# Designing a nanobody against a Haloferax DUF7344 domain-containing protein

Target, the Haloferax DUF7344 domain-containing protein: MVAAAPPRLDEAFDALGNVHRRRLLMGLRRRRRARLDAATRDAAGGGGRDRDRLKVELFHVHLPKLADAGFVEWNRRRGSVACGPRFDEIEPLLRFLDEDAGELSAGGCD

Starting nanobody, numbered sequentially: QVQLQESGGGLVQPGGSLRLSCAASGTDDFFVVLGWYRQAPGKERELVASINVFGGPLYAESVEGRFTISRDNVKNTLYLQMNSLKPEDTAMYYCRDFITDSWGQGTQVTVSS

All structures and binding outcomes here are predictions, not measurements.

## Trial 1

Problem: Binder V33 and N52 touch target H60, N52 with a hydrogen bond, while binder D101 forms a salt bridge with target R53. Is V33N/N52T/D101E worse at binding than the starting design, our incumbent?

Solution: Yes, it is predicted to be worse. Its placement is too uncertain to explain why.

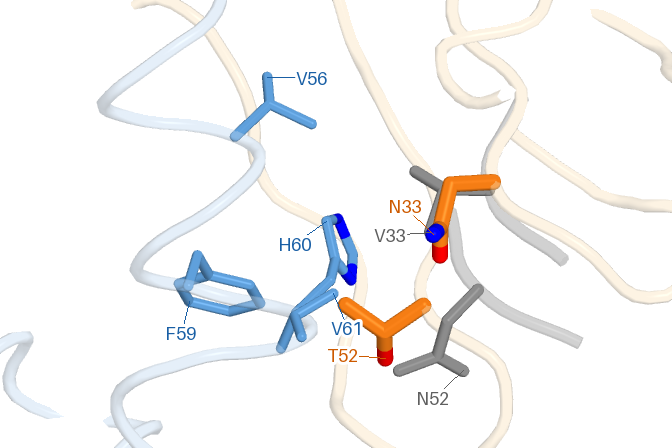
V33N and N52T overlaid on the earlier pose near target H60, with old side chains gray, new ones orange and target residues blue. These views use one predicted model apiece and draw its polar contacts as dashes; some don't hold up in repeat predictions, and the text doesn't count them.

## Trial 2

Problem: In CDR2, N52 and the backbone of G56 hydrogen-bond to target H60. Estimate whether N52D/G56N improves, impairs or maintains binding.

Solution: It likely improves binding greatly, and becomes the incumbent. Binder D52 keeps its hydrogen bond, while N56 trades target H60 for R76. A carboxylate may suit the histidine, and asparagine extends the interface, but their contributions cannot be separated.

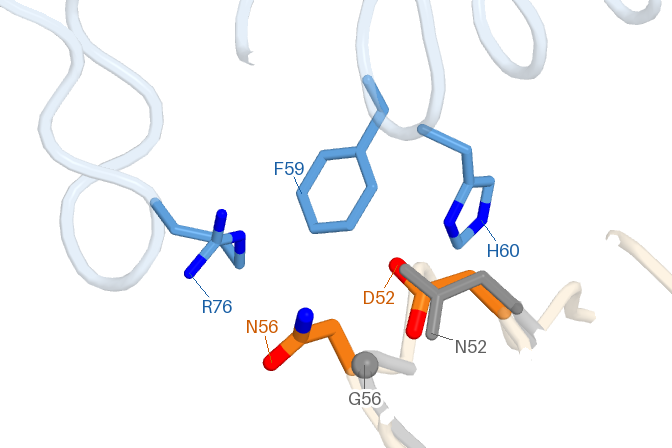
N52D and G56N beside target H60 and R76.

## Trial 3

Problem: Binder N56 touches target R76. In CDR3, F98 touches target V56 and hydrogen-bonds through its backbone to target R53. Would N56R/F98I be a stronger or weaker candidate?

Solution: Weaker, the prediction suggests. I98 keeps those contacts, but R56 puts positive charge beside target R76, plausibly causing repulsion.

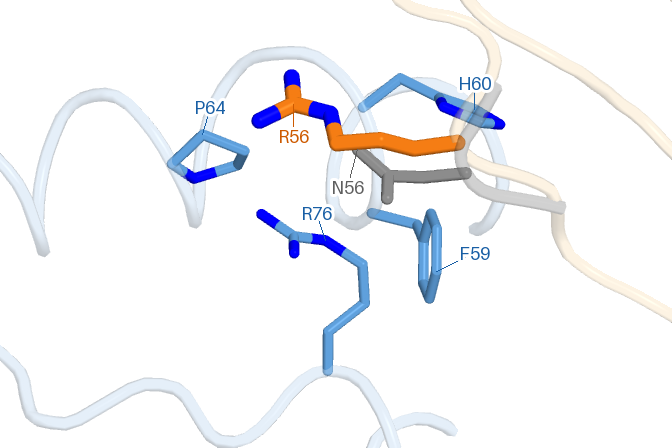
N56R beside target R76.

## Trial 4

Problem: Binder S50 touches target V56 and hydrogen-bonds to target H60. Binder I51 and P57 graze target H60 and F59, respectively. Does S50D/I51P/P57V damage the interface?

Solution: Yes, binding likely suffers badly. No reliable pose emerges; charge beside a valine or a proline-distorted backbone could be responsible.

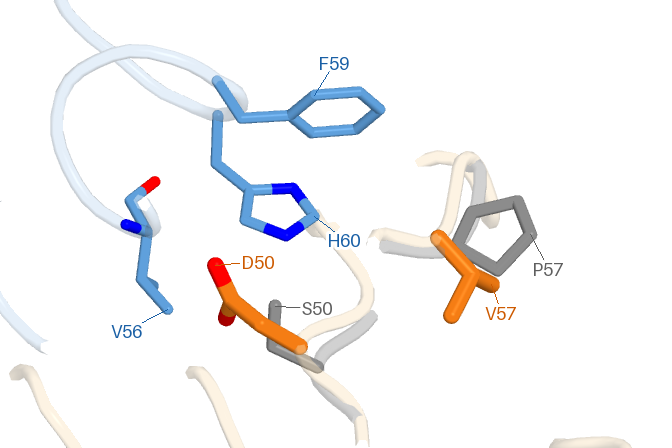
S50D and P57V overlaid on the earlier pose near target V56, F59 and H60.

## Trial 5

Problem: Binder F30 and F54 lack steady target contacts, and P57 skims target F59. Does F30S/F54G/P57T help or hurt?

Solution: It helps, by prediction, and is carried forward. The changed residues gain no contacts, but binder Y37 regains target D52, and binder R96 its salt bridge with target D50, both lost in trial 2. The loops may settle differently.

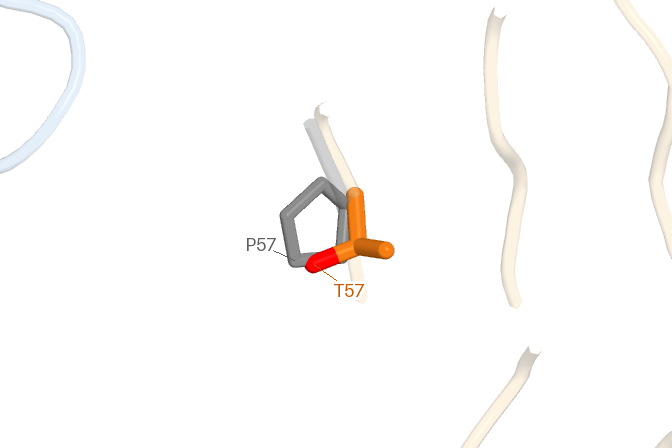
P57T, with no target residue close enough to draw.

## Trial 6

Problem: Binder S50 and D52 hydrogen-bond to target H60, which I51 brushes. Is S50G/I51L/D52S worse at binding than the incumbent?

Solution: Yes, it is predicted to be far worse. The pose is uncertain, but removing the hydroxyl and carboxylate probably undermines the hold on H60.

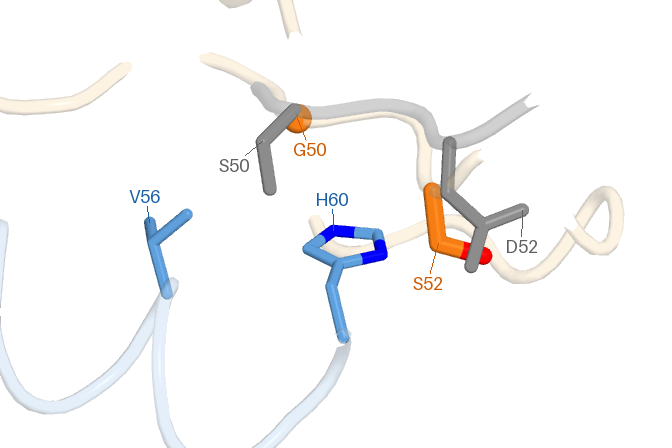
S50G and D52S overlaid on the earlier pose near target V56 and H60.

## Trial 7

Problem: Binder N56 touches target R76, R96 pairs with target D50, and F98 contacts target R53 and V56. Estimate how N56R/R96Y/F98W affects binding.

Solution: It likely impairs binding severely. Y96 hydrogen-bonds to target R53, but the salt bridge disappears, as does position 98's backbone hydrogen bond. R56 again faces target R76. Each could contribute.

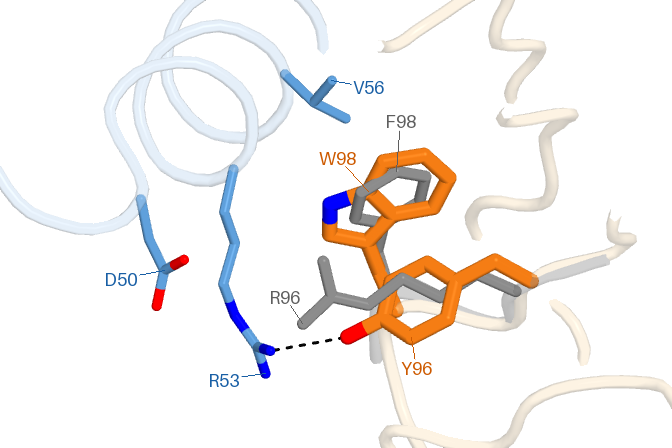
R96Y and F98W near target D50, R53 and V56.

## Trial 8

Problem: Binder V33 touches target H60, T57 grazes target F59, and L58 rests against target K55, V56 and F59. Would V33I/T57E/L58I be stronger or weaker?

Solution: Much weaker, the prediction suggests. I33 and E57 keep their predecessors' contacts, but I58 loses target V56. Branching nearer the backbone may fit this surface poorly.

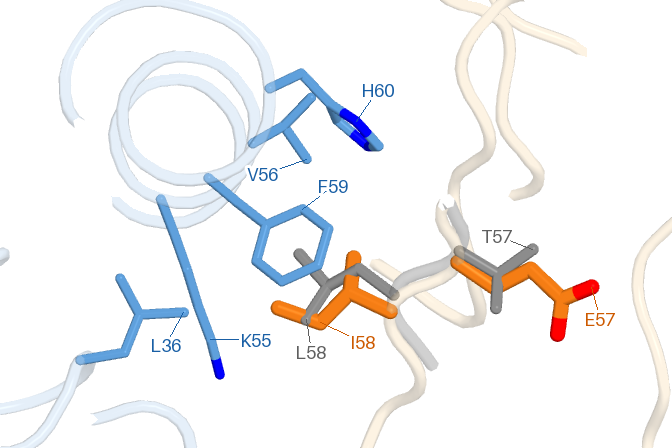
T57E and L58I near target K55, V56 and F59.

## Trial 9

Problem: Binder D52 hydrogen-bonds to target H60, N56 meets target R76, and L58 covers target K55, V56 and F59. Does D52S/N56Q/L58W damage the interface?

Solution: Yes, predicted binding falls sharply. Without a dependable pose, the lost carboxylate and bulky tryptophan are only suspects.

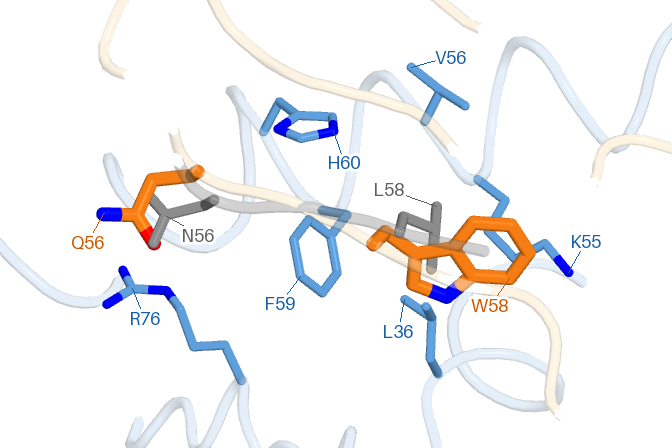
N56Q and L58W near target V56, F59 and R76.

## Trial 10

Problem: Binder I51 and T57 skim target H60 and F59, beside L58's contacts with target K55, V56 and F59. Does I51T/T57M/L58N help or hurt?

Solution: It is expected to hurt greatly. The glancing contacts persist, but N58 retains only target F59. A polar amide probably replaces leucine's hydrophobic surface poorly.

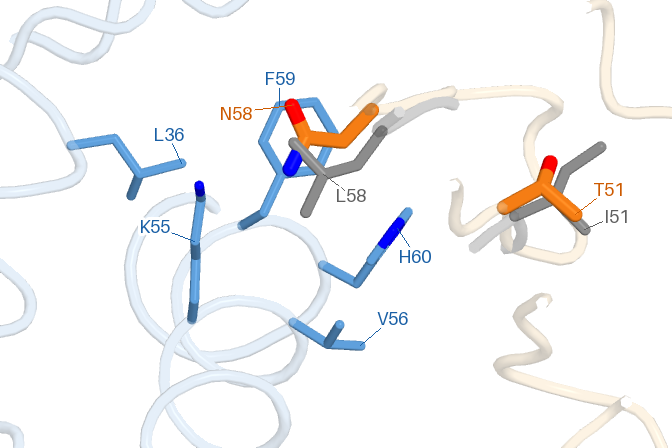
I51T and L58N near target K55, V56, F59 and H60.

## Trial 11

Problem: Binder V33 touches target H60, I51 grazes it, and F98 contacts target R53 and V56. Is V33N/I51V/F98I worse at binding than the incumbent?

Solution: Yes, far worse in the prediction. V51 still grazes H60, N33 merely brushes target H60 and V61, and I98 keeps only its backbone hydrogen bond. Lost nonpolar packing is a plausible cause.

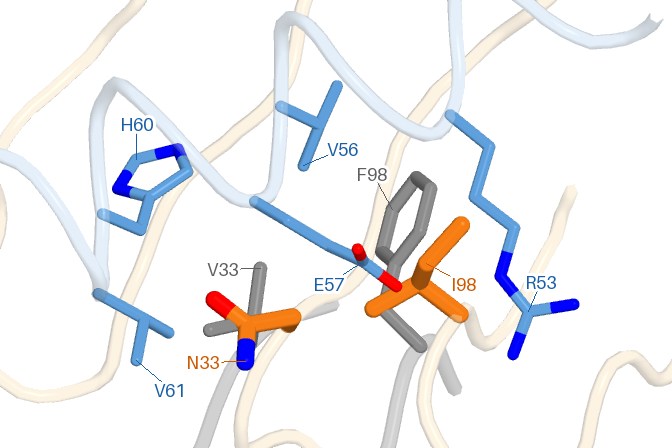
V33N and F98I near target R53, V56, H60 and V61.

## Trial 12

Problem: Binder S50 and D52 hydrogen-bond to target H60, and D101 pairs with target R53. Estimate how S50Y/D52G/D101V affects binding.

Solution: It likely impairs binding severely. No trustworthy pose results, though both carboxylates are gone and tyrosine may crowd serine's space.

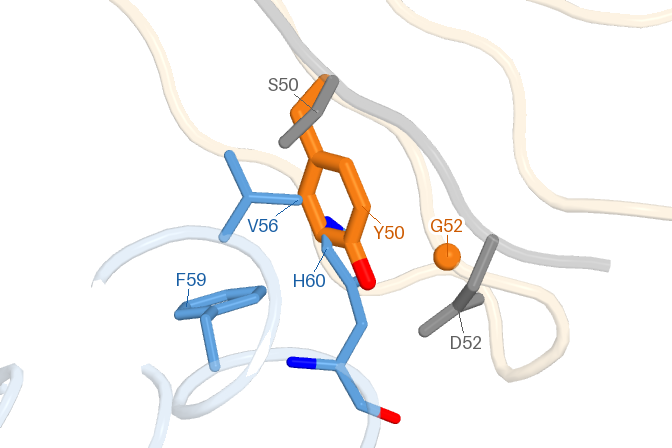
S50Y and D52G overlaid on the earlier pose near target V56 and H60.

## Trial 13

Problem: Binder V33 meets target H60, and L58 meets target K55, V56 and F59. Would V33D/L58T be stronger or weaker?

Solution: Much weaker, by prediction. Its placement is unresolved, but both changes make hydrophobic contact residues more polar, which may loosen the fit.

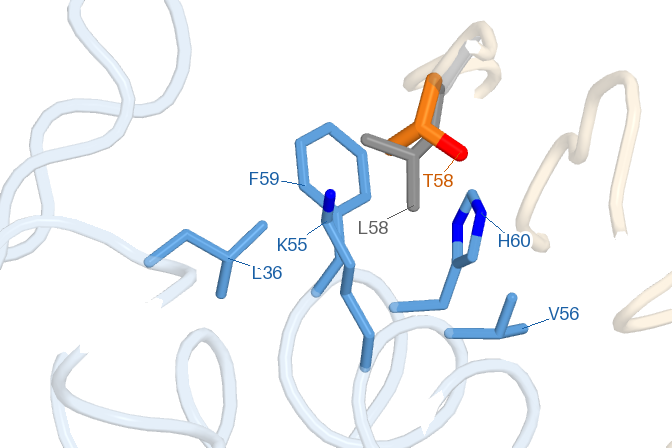
L58T overlaid on the earlier pose near target K55, V56 and F59.

## Trial 14

Problem: Binder N56 touches target R76, L58 touches target K55, V56 and F59, and D101 pairs with target R53. Does N56L/L58Y/D101V damage the interface?

Solution: Yes, binding likely suffers greatly. The pose is unreliable, though valine cannot form the salt bridge and tyrosine may not fit leucine's place.

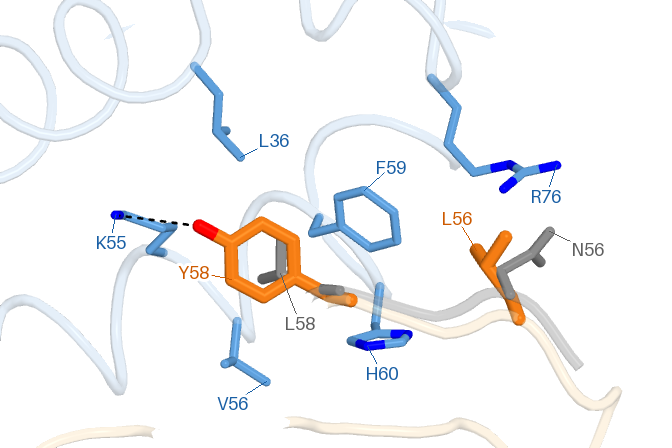
N56L and L58Y near target V56, F59 and R76.

## Trial 15

Problem: Binder V33 touches target H60, while F31 and I99 lack steady target contacts. Does F31G/V33I/I99N help or hurt?

Solution: It is predicted to help, giving a new incumbent. I33 still touches H60, and G31 and N99 remain outside the interface, so the contacts do not explain the gain. V33I also appeared in trial 8, suggesting that the accompanying changes caused that loss.

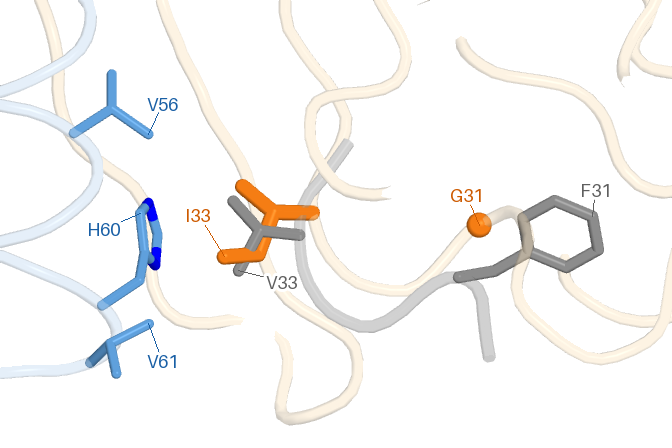
F31G and V33I, with target V56, H60 and V61.

## Trial 16

Problem: Binder D52 hydrogen-bonds to target H60, T57 brushes target F59, and L58 contacts target K55, V56 and F59. Is D52F/T57P/L58I worse at binding than the incumbent?

Solution: Yes, it is computed to be far worse. F52 touches H60 without hydrogen-bonding, P57 still brushes F59, and I58 keeps only F59. These losses probably outweigh a new contact between binder I33 and target V56.

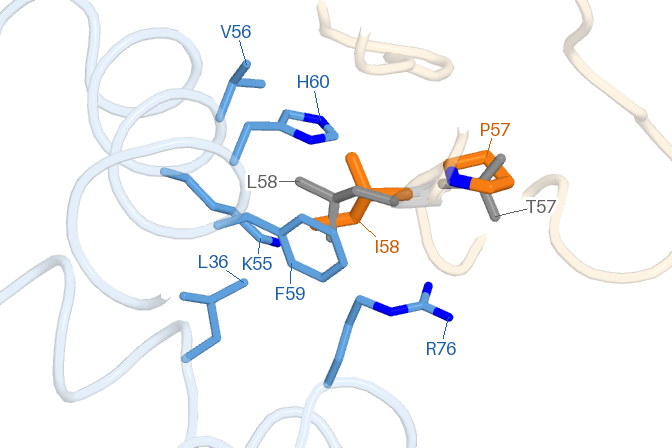
T57P and L58I near target K55, V56 and F59.

## Trial 17

Problem: Binder I33 touches target H60, and L58 touches target K55, V56 and F59. Estimate how I33L/L58F affects binding.

Solution: It likely impairs binding. L33 adds target V56, while F58 trades V56 for target L36. Shape seems to matter beyond hydrophobicity.

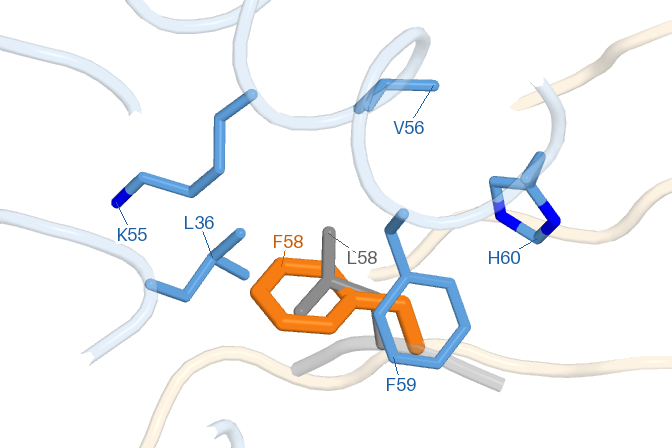
L58F near target L36, K55, V56 and F59.

## Trial 18

Problem: Binder S50 touches target V56 and hydrogen-bonds to target H60, while N56 meets target R76. Would S50N/N56S be stronger or weaker?

Solution: Weaker, the prediction suggests. N50 keeps serine's contacts, but S56 only skims the target. Binder L47 and L58 lose target V56, and L47 loses its backbone hydrogen bond to target D52. The larger N50 may push the surfaces apart.

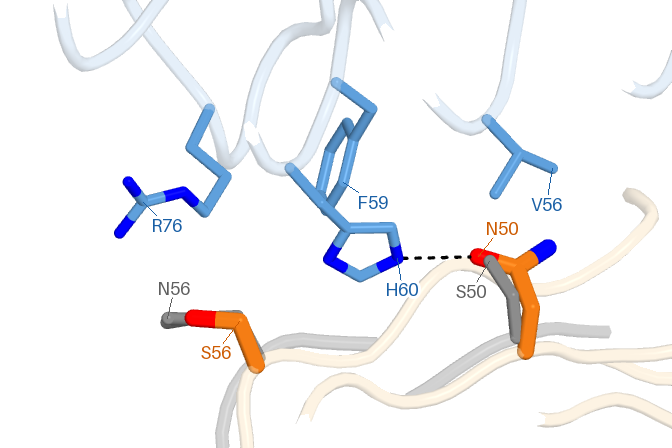
S50N and N56S near target V56, H60 and R76.

## Trial 19

Problem: Binder V53, G55 and T100 make no steady target contacts. Does V53S/G55R/T100R damage the interface?

Solution: No, binding likely holds about level, and the incumbent stays. The new residues also stay clear of the target, which probably explains the tolerance.

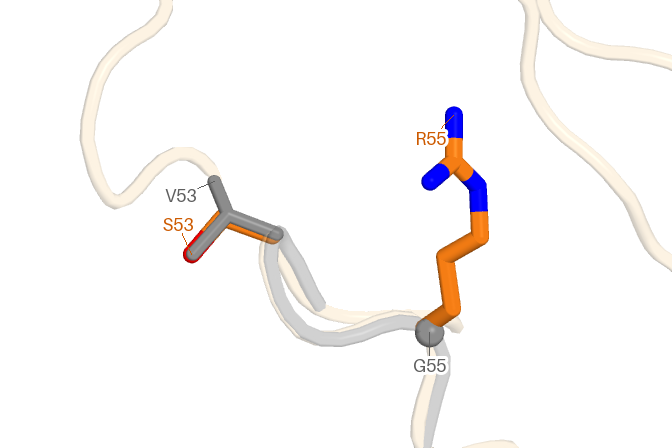
V53S and G55R, with no target residue close enough to draw.

## What the target wants

The best design comes from trial 15 and carries F30S/F31G/V33I/N52D/F54G/G56N/P57T/I99N. It has a confidently modelled interface and is predicted to bind far better than the start.

Final nanobody: QVQLQESGGGLVQPGGSLRLSCAASGTDDSGVILGWYRQAPGKERELVASIDVGGNTLYAESVEGRFTISRDNVKNTLYLQMNSLKPEDTAMYYCRDFNTDSWGQGTQVTVSS

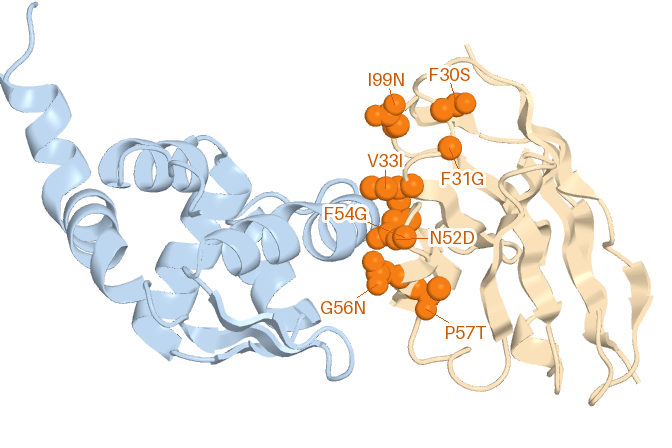
The final complex, with the target pale blue, the binder pale orange and changed side chains as orange spheres.

Changes always came in groups, so preferences at single positions are inferences. Around target H60, the predictions favor a small hydrogen-bonding serine at binder position 50, aspartate at 52, and isoleucine or valine at 33. Against target K55, V56 and F59, they favor leucine at 58: every variant replacing it fares worse. Beside target R76, they favor neutral asparagine at 56.

In CDR3, the favored residues are R96 for its salt bridge with target D50, D101 for its salt bridge with target R53, and F98 against target V56. Framework Y37 and L47, never varied, hold target D52.

The predictions argue against arginine at binder position 56, polar residues at 33 or 58, bulk at 50, and giving up the salt bridges or the hydrogen bonds to target H60. Loop positions away from the interface appear to offer the most freedom.